Biochemist: Which surface does this minibinder cover on its target, a YopX protein domain-containing protein from Bdelloidea?

Target: MHRILFPQEARCLYDWNGQTISKCALDKLQVGCIVRCIIRNESSEQVIWEALYFEILKIKDGTFWGKTLDIYRLGEDVIGLPTNTIFTFRKNHIAEIPIMWQPSYIRKNLSKYLVQ

Starting binder: MDAEELFEKFKKIIKEFEESGDTTEEKVFDLFKKSIKIVSKNLKGPEKHKLIQKIERELAKLLD

Here is the predicted structure of the unmutated complex.
């Protein structure tokens, strides 16, 4: 019952300060990269959302498989998603490529394509 | 204290940290973890989330 939002949806609904991410940066994403997506619980009458970090496990046909990470959580509401929960998403769902959390060798390669 | 005042204080702390010349990756992550604790004690909801995001982005500049 959880949906990954488009960044523009998260901006409109929750005033999320999105990152402008170049196509080049998105095209450089590989297994092991860390990305951030906004997840909403669609089954609750209360609006519950979190900005979660994902480790990319697999990329096939423009679809990413990412597992949730417990680096830190911006929401304090419990949405019931443990770590290592698998989601699928596409490039246009990615709200942030957090340079701070990338492995060092990925960070160097990605930083030149990120808009800051 | 409100989000704007907190951010200005954190910008000063980050500037002093940068000027120390001892900005290792480990210390950047440690400062970020400390900032999350302080922000979470002072703010809740969207204002907390936005401020933590701003601080993260400022600290990321130190990682090249």
């Amino acid at each position: 019952m959880h949906r990954i939002l488009f960044p523009q949806e998260a901006r409109c609904l929750y005033d999320w300060n999105g990152q402008t991410i170049s196509k080049c940066a998105l095209d450089k994403l590989q297994v092991g990269c860390i990305v951030r997506c906004i997840i909403r619980n669609e089954s609750s009458e209360q609006v519950i959302w979190e900005a979660l970090y994902f480790e990319i496990l697999k990329i096939k046909d423009g679809t990413f498989w990412g597992k949730t990470l417990d680096i830190y959580r911006l929401g304090e509401d419990v949405i019931g998603l443990p770590t290592n929960t698998i989601f699928t998403f596409r490039k246009n769902h990615i709200a942030e490529i957090p340079i701070m959390w990338q492995p060092s060798y990925i960070r160097k390669n990605l930083s030149k394509y990120l808009v800051q | 204290m409100d989000a704007e005042e907190l951010f200005e204080k954190f910008k000063k702390i980050i500037k002093e940290f940068e000027e120390s010349g001892d900005t290792t990756e480990e210390k950047v992550f440690d400062l970020f973890k400390k900032s999350i604790k302080i922000v979470s004690k002072n703010l809740k909801g969207p204002e907390k989330h936005k401020l933590i995001q701003k601080i993260e982005r400022e600290l990321a500049k130190l990682l090249d």

Structural biologist: Its second and third helices cover the target's W16, Y72, M100 and W101, a largely aromatic surface bordered by charged residues such as E96 and R107. All structures and outcomes here come from computational prediction, not from an experiment.

Biochemist: What do E25L and V28Y do in helix 2?

Structural biologist: They are predicted to diminish binding. Leucine cannot keep E25's salt bridge to target R107, and tyrosine may crowd target M100, but no reliable pose emerges to check this.

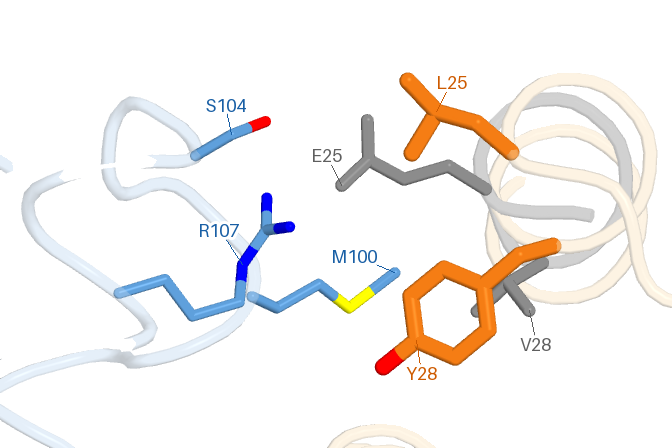
E25L and V28Y are overlaid on the earlier pose near target M100 and R107, with old side chains gray, new ones orange and target residues blue. The close-ups each come from a single predicted structure, whose polar contacts are dashed; the text counts only contacts that most of the models share.

Biochemist: What about F32V, I52V, R57Y and L63E?

Structural biologist: Predicted binding is reduced, and the placement is uncertain. Possible costs include R57's salt bridge to target E96 and L63's packing against target M100.

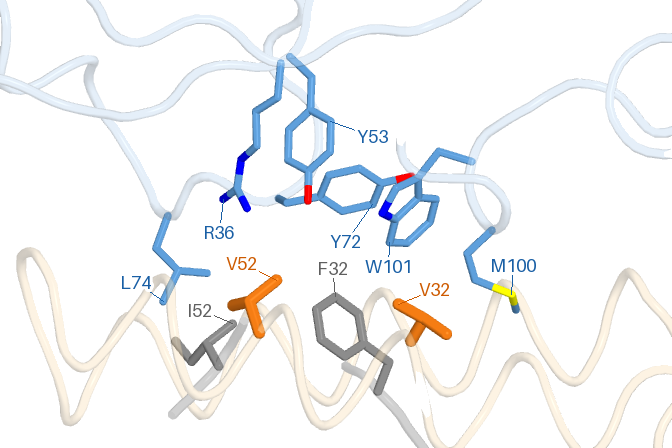
F32V and I52V appear near target Y72, M100 and W101.

Biochemist: And R57T with D64L, toward the C-terminus?

Structural biologist: This candidate is predicted to be neutral and is not kept. The bridge to target E96 disappears while L64 meets target I99, so that bridge seems dispensable or compensated.

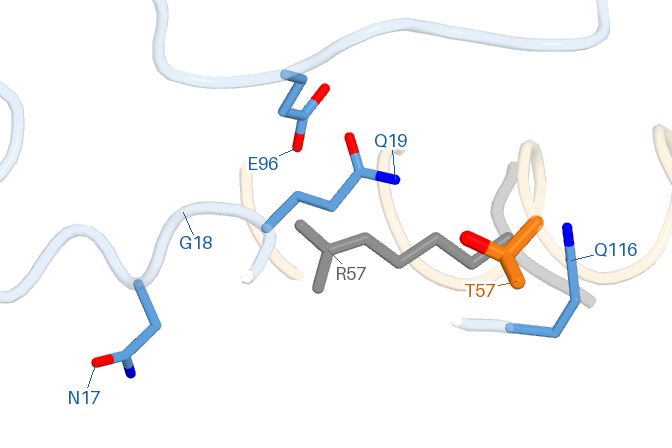
R57T is shown with target E96 and Q116.

Biochemist: How do F32A and D64Q fare?

Structural biologist: They are predicted to boost binding greatly, giving the best design so far. In helix 2, alanine still touches target M100 and W101, and binder F29 and K33 now reach W101 too. Binder K48 switches its salt bridge from target E76 to E50. Less bulk may let the helix settle closer, although D64Q could also contribute.

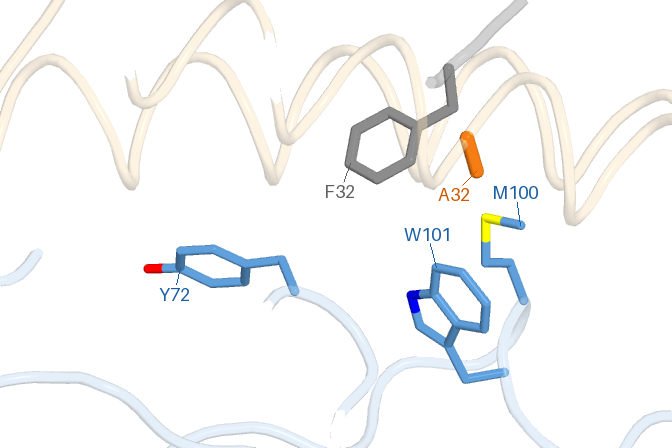
F32A is shown with target Y72, M100 and W101.

Biochemist: On that background, K33R and Q53R?

Structural biologist: Predicted binding is improved, and both are carried forward. R33 still rests against target W101. In helix 3, R53 turns a hydrogen bond with target E96 into a salt bridge and bonds to the target's N17 backbone, plausibly helped by its reach and charge.

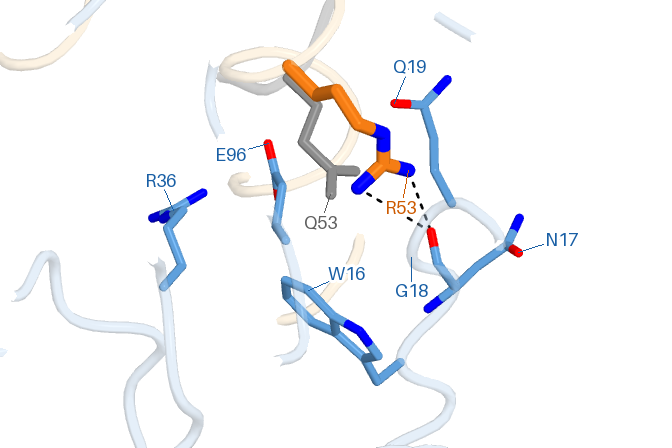
Q53R appears beside target N17 and E96.

Biochemist: What happens with K41Y and H49S?

Structural biologist: They are predicted to be very damaging. In helix 3, H49 nestles among target W16, W49, A51 and Y72 and hydrogen-bonds to R36 and E50. Serine keeps only part of that network, a loss that probably outweighs Y41's new contact with target L74.

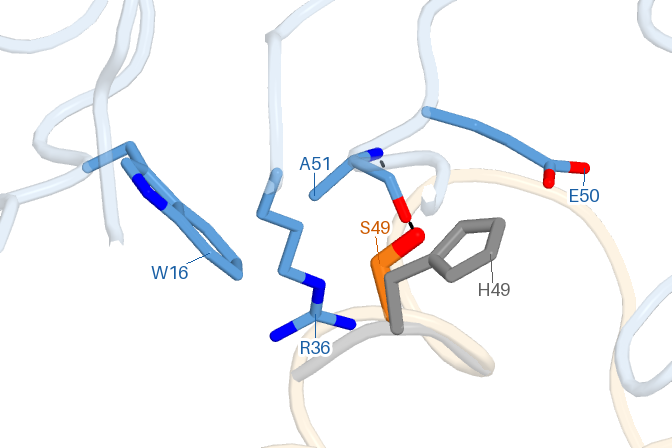
H49S appears near target W16, R36, E50 and A51, with the old binder overlaid on the new pose.

Biochemist: And S40N, K48Y, H49S and E56I?

Structural biologist: This candidate is much less likely to bind, by the model, and has no dependable pose. The original residues all make polar contacts: S40 and K48 with target Y72, H49 with target R36, and E56 with target Y53 and W101. Any could matter.

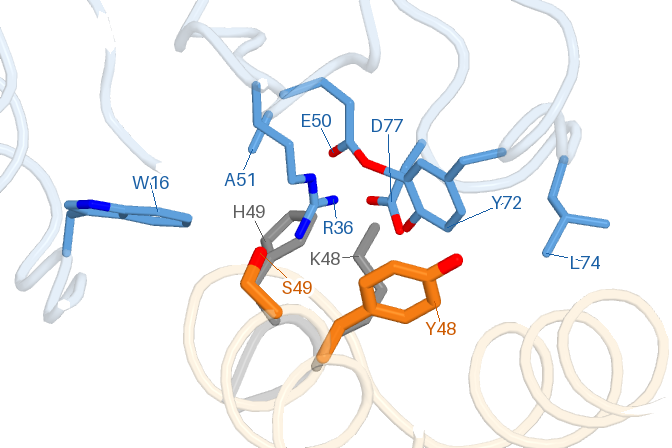
H49S and K48Y are overlaid on the earlier pose near target R36, E50 and Y72.

Biochemist: What about D22G, E25D, I55V and A60G?

Structural biologist: They are predicted to be beneficial, making this the best design so far. The shorter D25 retains the bridge to target R107, G60 only grazes target M100, and the other two make no lasting target contact. The contacts do not explain the gain.

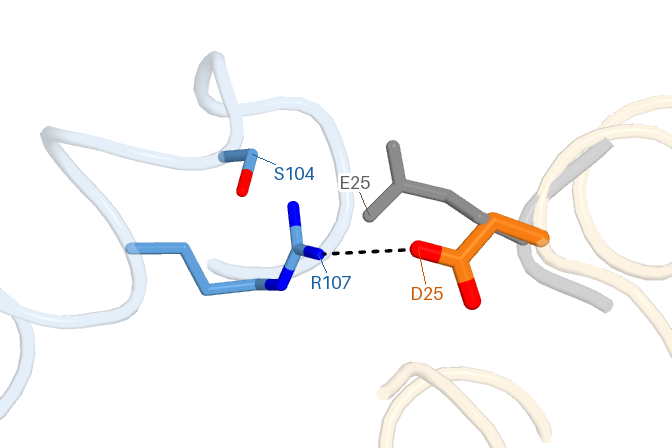
E25D is shown with target S104 and R107.

Biochemist: How about S40F, P46L, H49Y and E56Y?

Structural biologist: Predicted binding is sharply reduced, with no convincing placement. Large aromatics replace three hydrogen-bonding residues, perhaps crowding the target around Y72, W16 and W101.

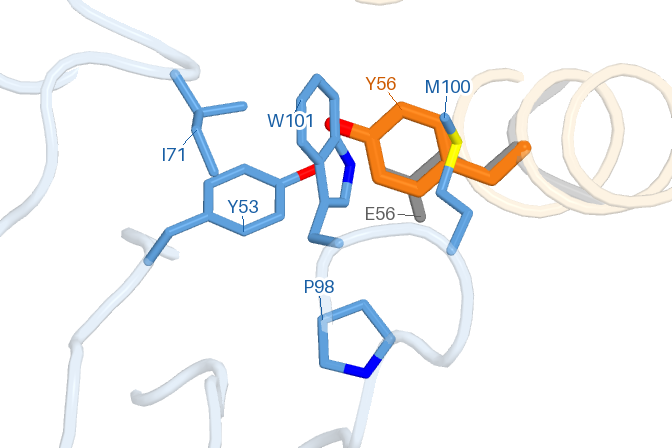
E56Y is overlaid on the earlier pose near target Y53, M100 and W101.

Biochemist: And K48R with Q64E?

Structural biologist: The pair is predicted to be strongly deleterious. In helix 3, arginine keeps the bridge to target E50 but loses lysine's hydrogen bond and packing with target Y72, suggesting that charge alone is insufficient. Terminal E64 gains a backbone hydrogen bond to target R107, but its effect cannot be separated.

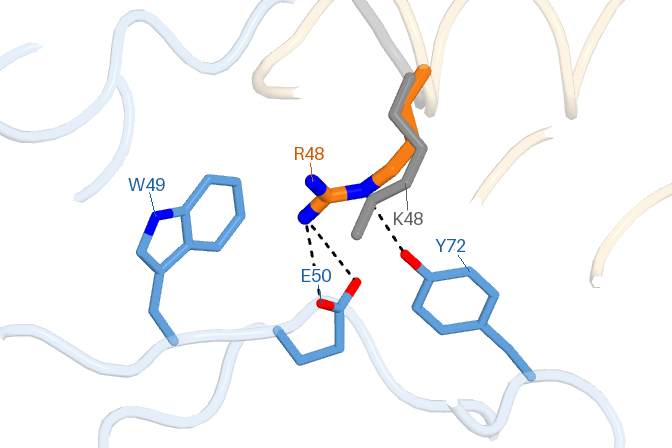
K48R appears beside target E50 and Y72.

Biochemist: What do K41H, H49N, R53I and L63R do?

Structural biologist: They are predicted to diminish binding greatly, and the pose is unresolved. Isoleucine cannot bridge to target E96, asparagine lacks H49's ring, and R63 would bring positive charge near target R107.

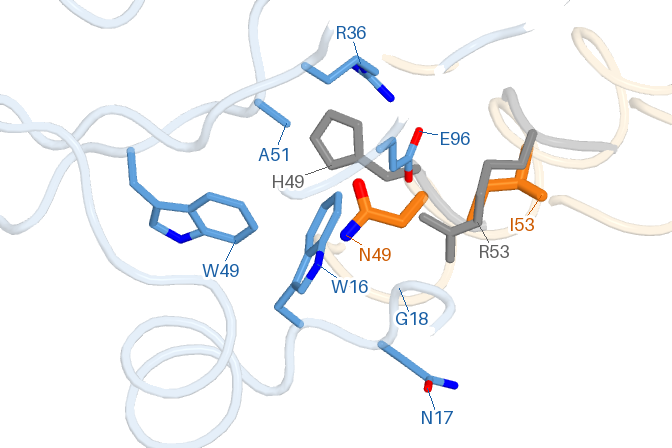
H49N and R53I are overlaid on the earlier pose near target W16, R36 and E96.

Biochemist: What of F29D, R53Y, L63E and Q64D?

Structural biologist: Binding is far less likely, by the model, which finds no trustworthy arrangement. Acids replace the hydrophobic F29 and L63 that cover target M100, and burying charge is generally costly. Tyrosine also lacks R53's positive charge.

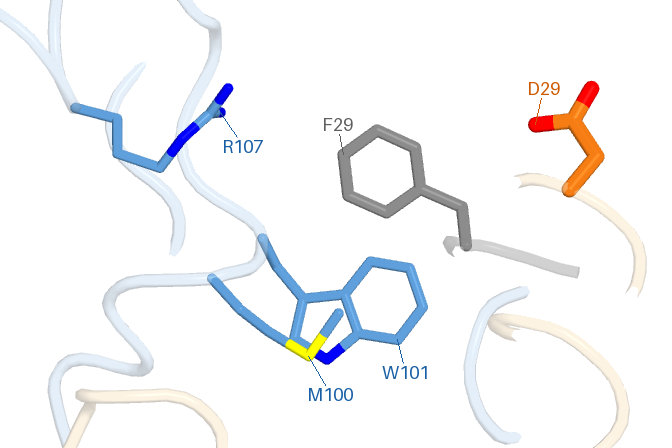
F29D is overlaid on the earlier pose near target M100 and W101.

Biochemist: And R33L with E56D?

Structural biologist: They are predicted to be highly damaging. L33 keeps contact with target W101 and adds I71. In helix 3, D56 still hydrogen-bonds to target W101 but loses Y53, so glutamate's extra length may matter.

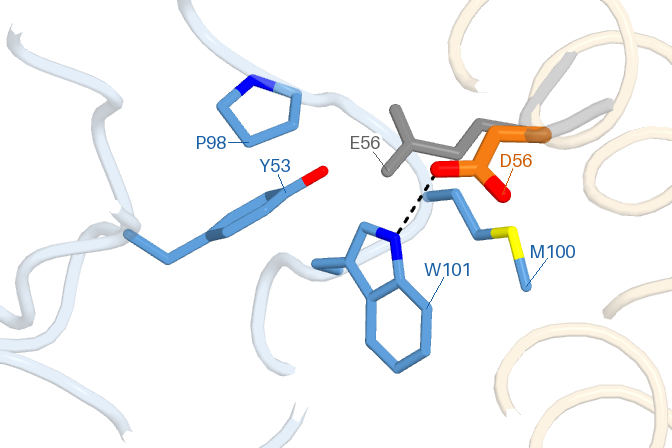
E56D is shown with target Y53 and W101.

Biochemist: How do K48H and E56W fare?

Structural biologist: Predicted binding is greatly reduced, without a credible pose. Mostly uncharged histidine is probably a poor partner for target E50, and tryptophan cannot accept hydrogen bonds as E56 does.

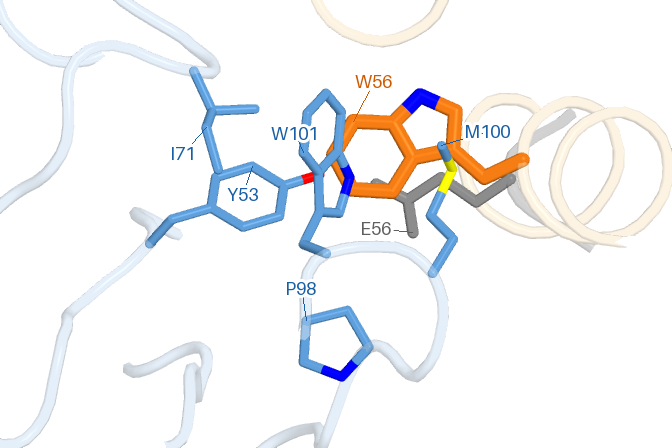
E56W is overlaid on the earlier pose near target Y53 and W101.

Biochemist: What about D25E, F29M, L59V and Q64N?

Structural biologist: They are predicted to be very deleterious. Yet E25 still bridges to target R107, and M29 and V59 still touch target M100. Looser packing is possible, but the contacts give no clear explanation.

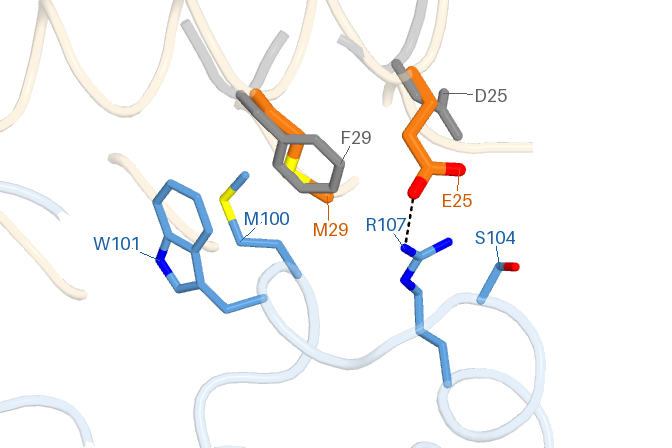
F29M and D25E appear near target M100, W101 and R107.

Biochemist: And A32I with R53I?

Structural biologist: This candidate is much less likely to bind, by the model. I32 loses target W101, and I53 trades target N17 and E96 for packing against W16 and R36. The binder shifts, and its K48 loses the bridge to target E50. Added bulk, lost charge or both could be responsible.

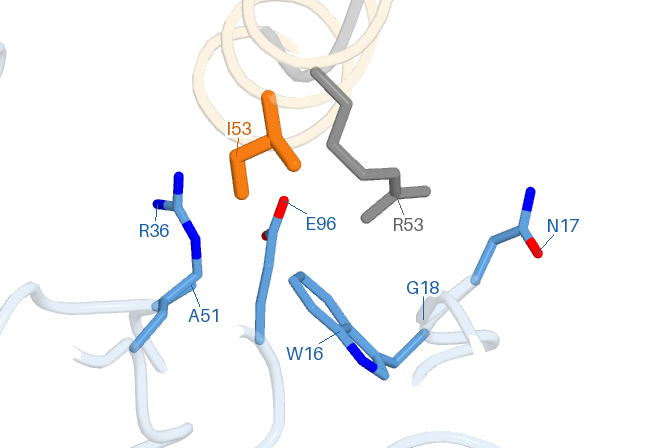
R53I is shown with target W16, R36 and E96.

Biochemist: What happens with A32I, R53M, E56D and L63V?

Structural biologist: They are predicted to diminish binding severely. The binder moves, I32 loses steady contact, and M53 touches target E96 without pairing charges. D56 exchanges target Y53 and W101 for the I99 and M100 backbone, which apparently does not compensate.

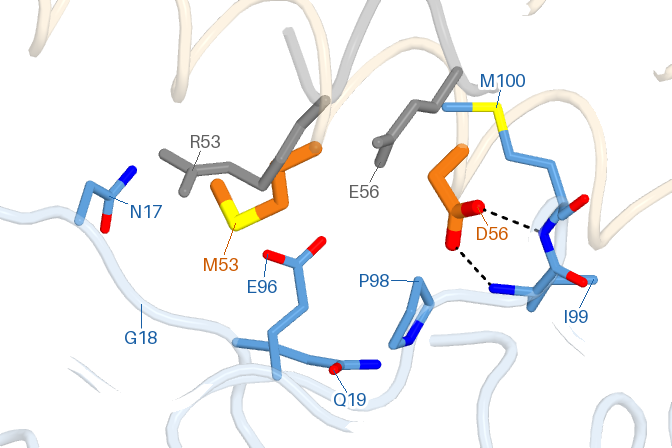
E56D and R53M appear near target E96, I99 and M100.

Biochemist: How about E26K, I36A, K48A and K50N?

Structural biologist: Predicted binding is sharply reduced, and the binder's position is unclear. Alanine offers less surface than I36 for packing against target Y72 and W101, and cannot reproduce K48's salt bridge to target E50 or its hydrogen bond to Y72. These seem the likelier costs, since binder E26 and K50 have no lasting target contact to lose.

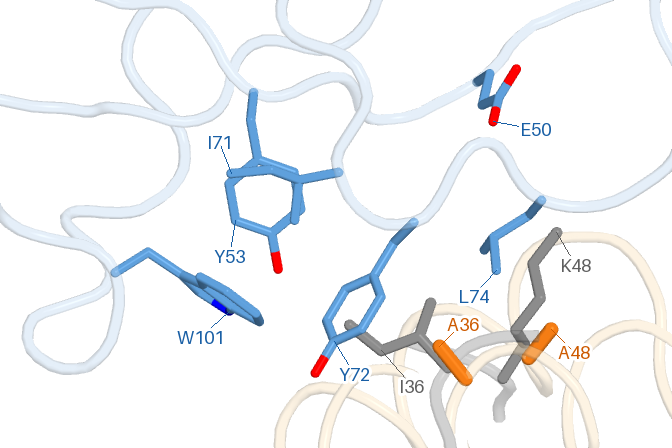
I36A and K48A are shown with target E50, Y72 and W101.

Biochemist: Which design comes out best overall?

Structural biologist: The one combining D22G, E25D, F32A, K33R, Q53R, I55V, A60G and D64Q. Its predicted binding is greatly improved over the start, with a confidently modelled interface.

Final binder: MDAEELFEKFKKIIKEFEESGGTTDEKVFDLARKSIKIVSKNLKGPEKHKLIRKVERELGKLLQ

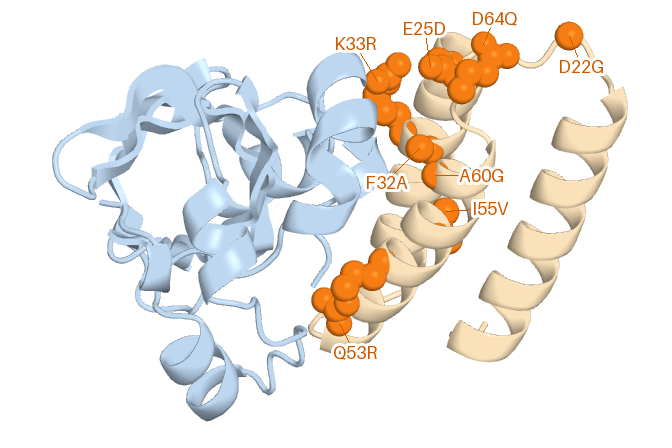
The final complex shows the target in pale blue and the binder in pale orange, with mutated side chains as orange spheres.

Biochemist: So what does this target want from a binder?

Structural biologist: The predictions favor hydrophobic cover over the target's M100 and W101 patch, supplied by binder F29, I36, L59 and L63, with a small alanine at 32. Around it they favor polar side chains of the proper reach: an acid at 25 for target R107, serine at 40 and lysine at 48 for target Y72, histidine at 49 for target W16, R36 and E50, arginine at 53 for target E96, and glutamate at 56 for target Y53 and W101.

They disfavor charges at binder positions 29 and 63, bulk at 32, hydrophobic replacements at 53, and even conservative swaps at 48 and 56. Because every candidate combines mutations, each preference remains an inference.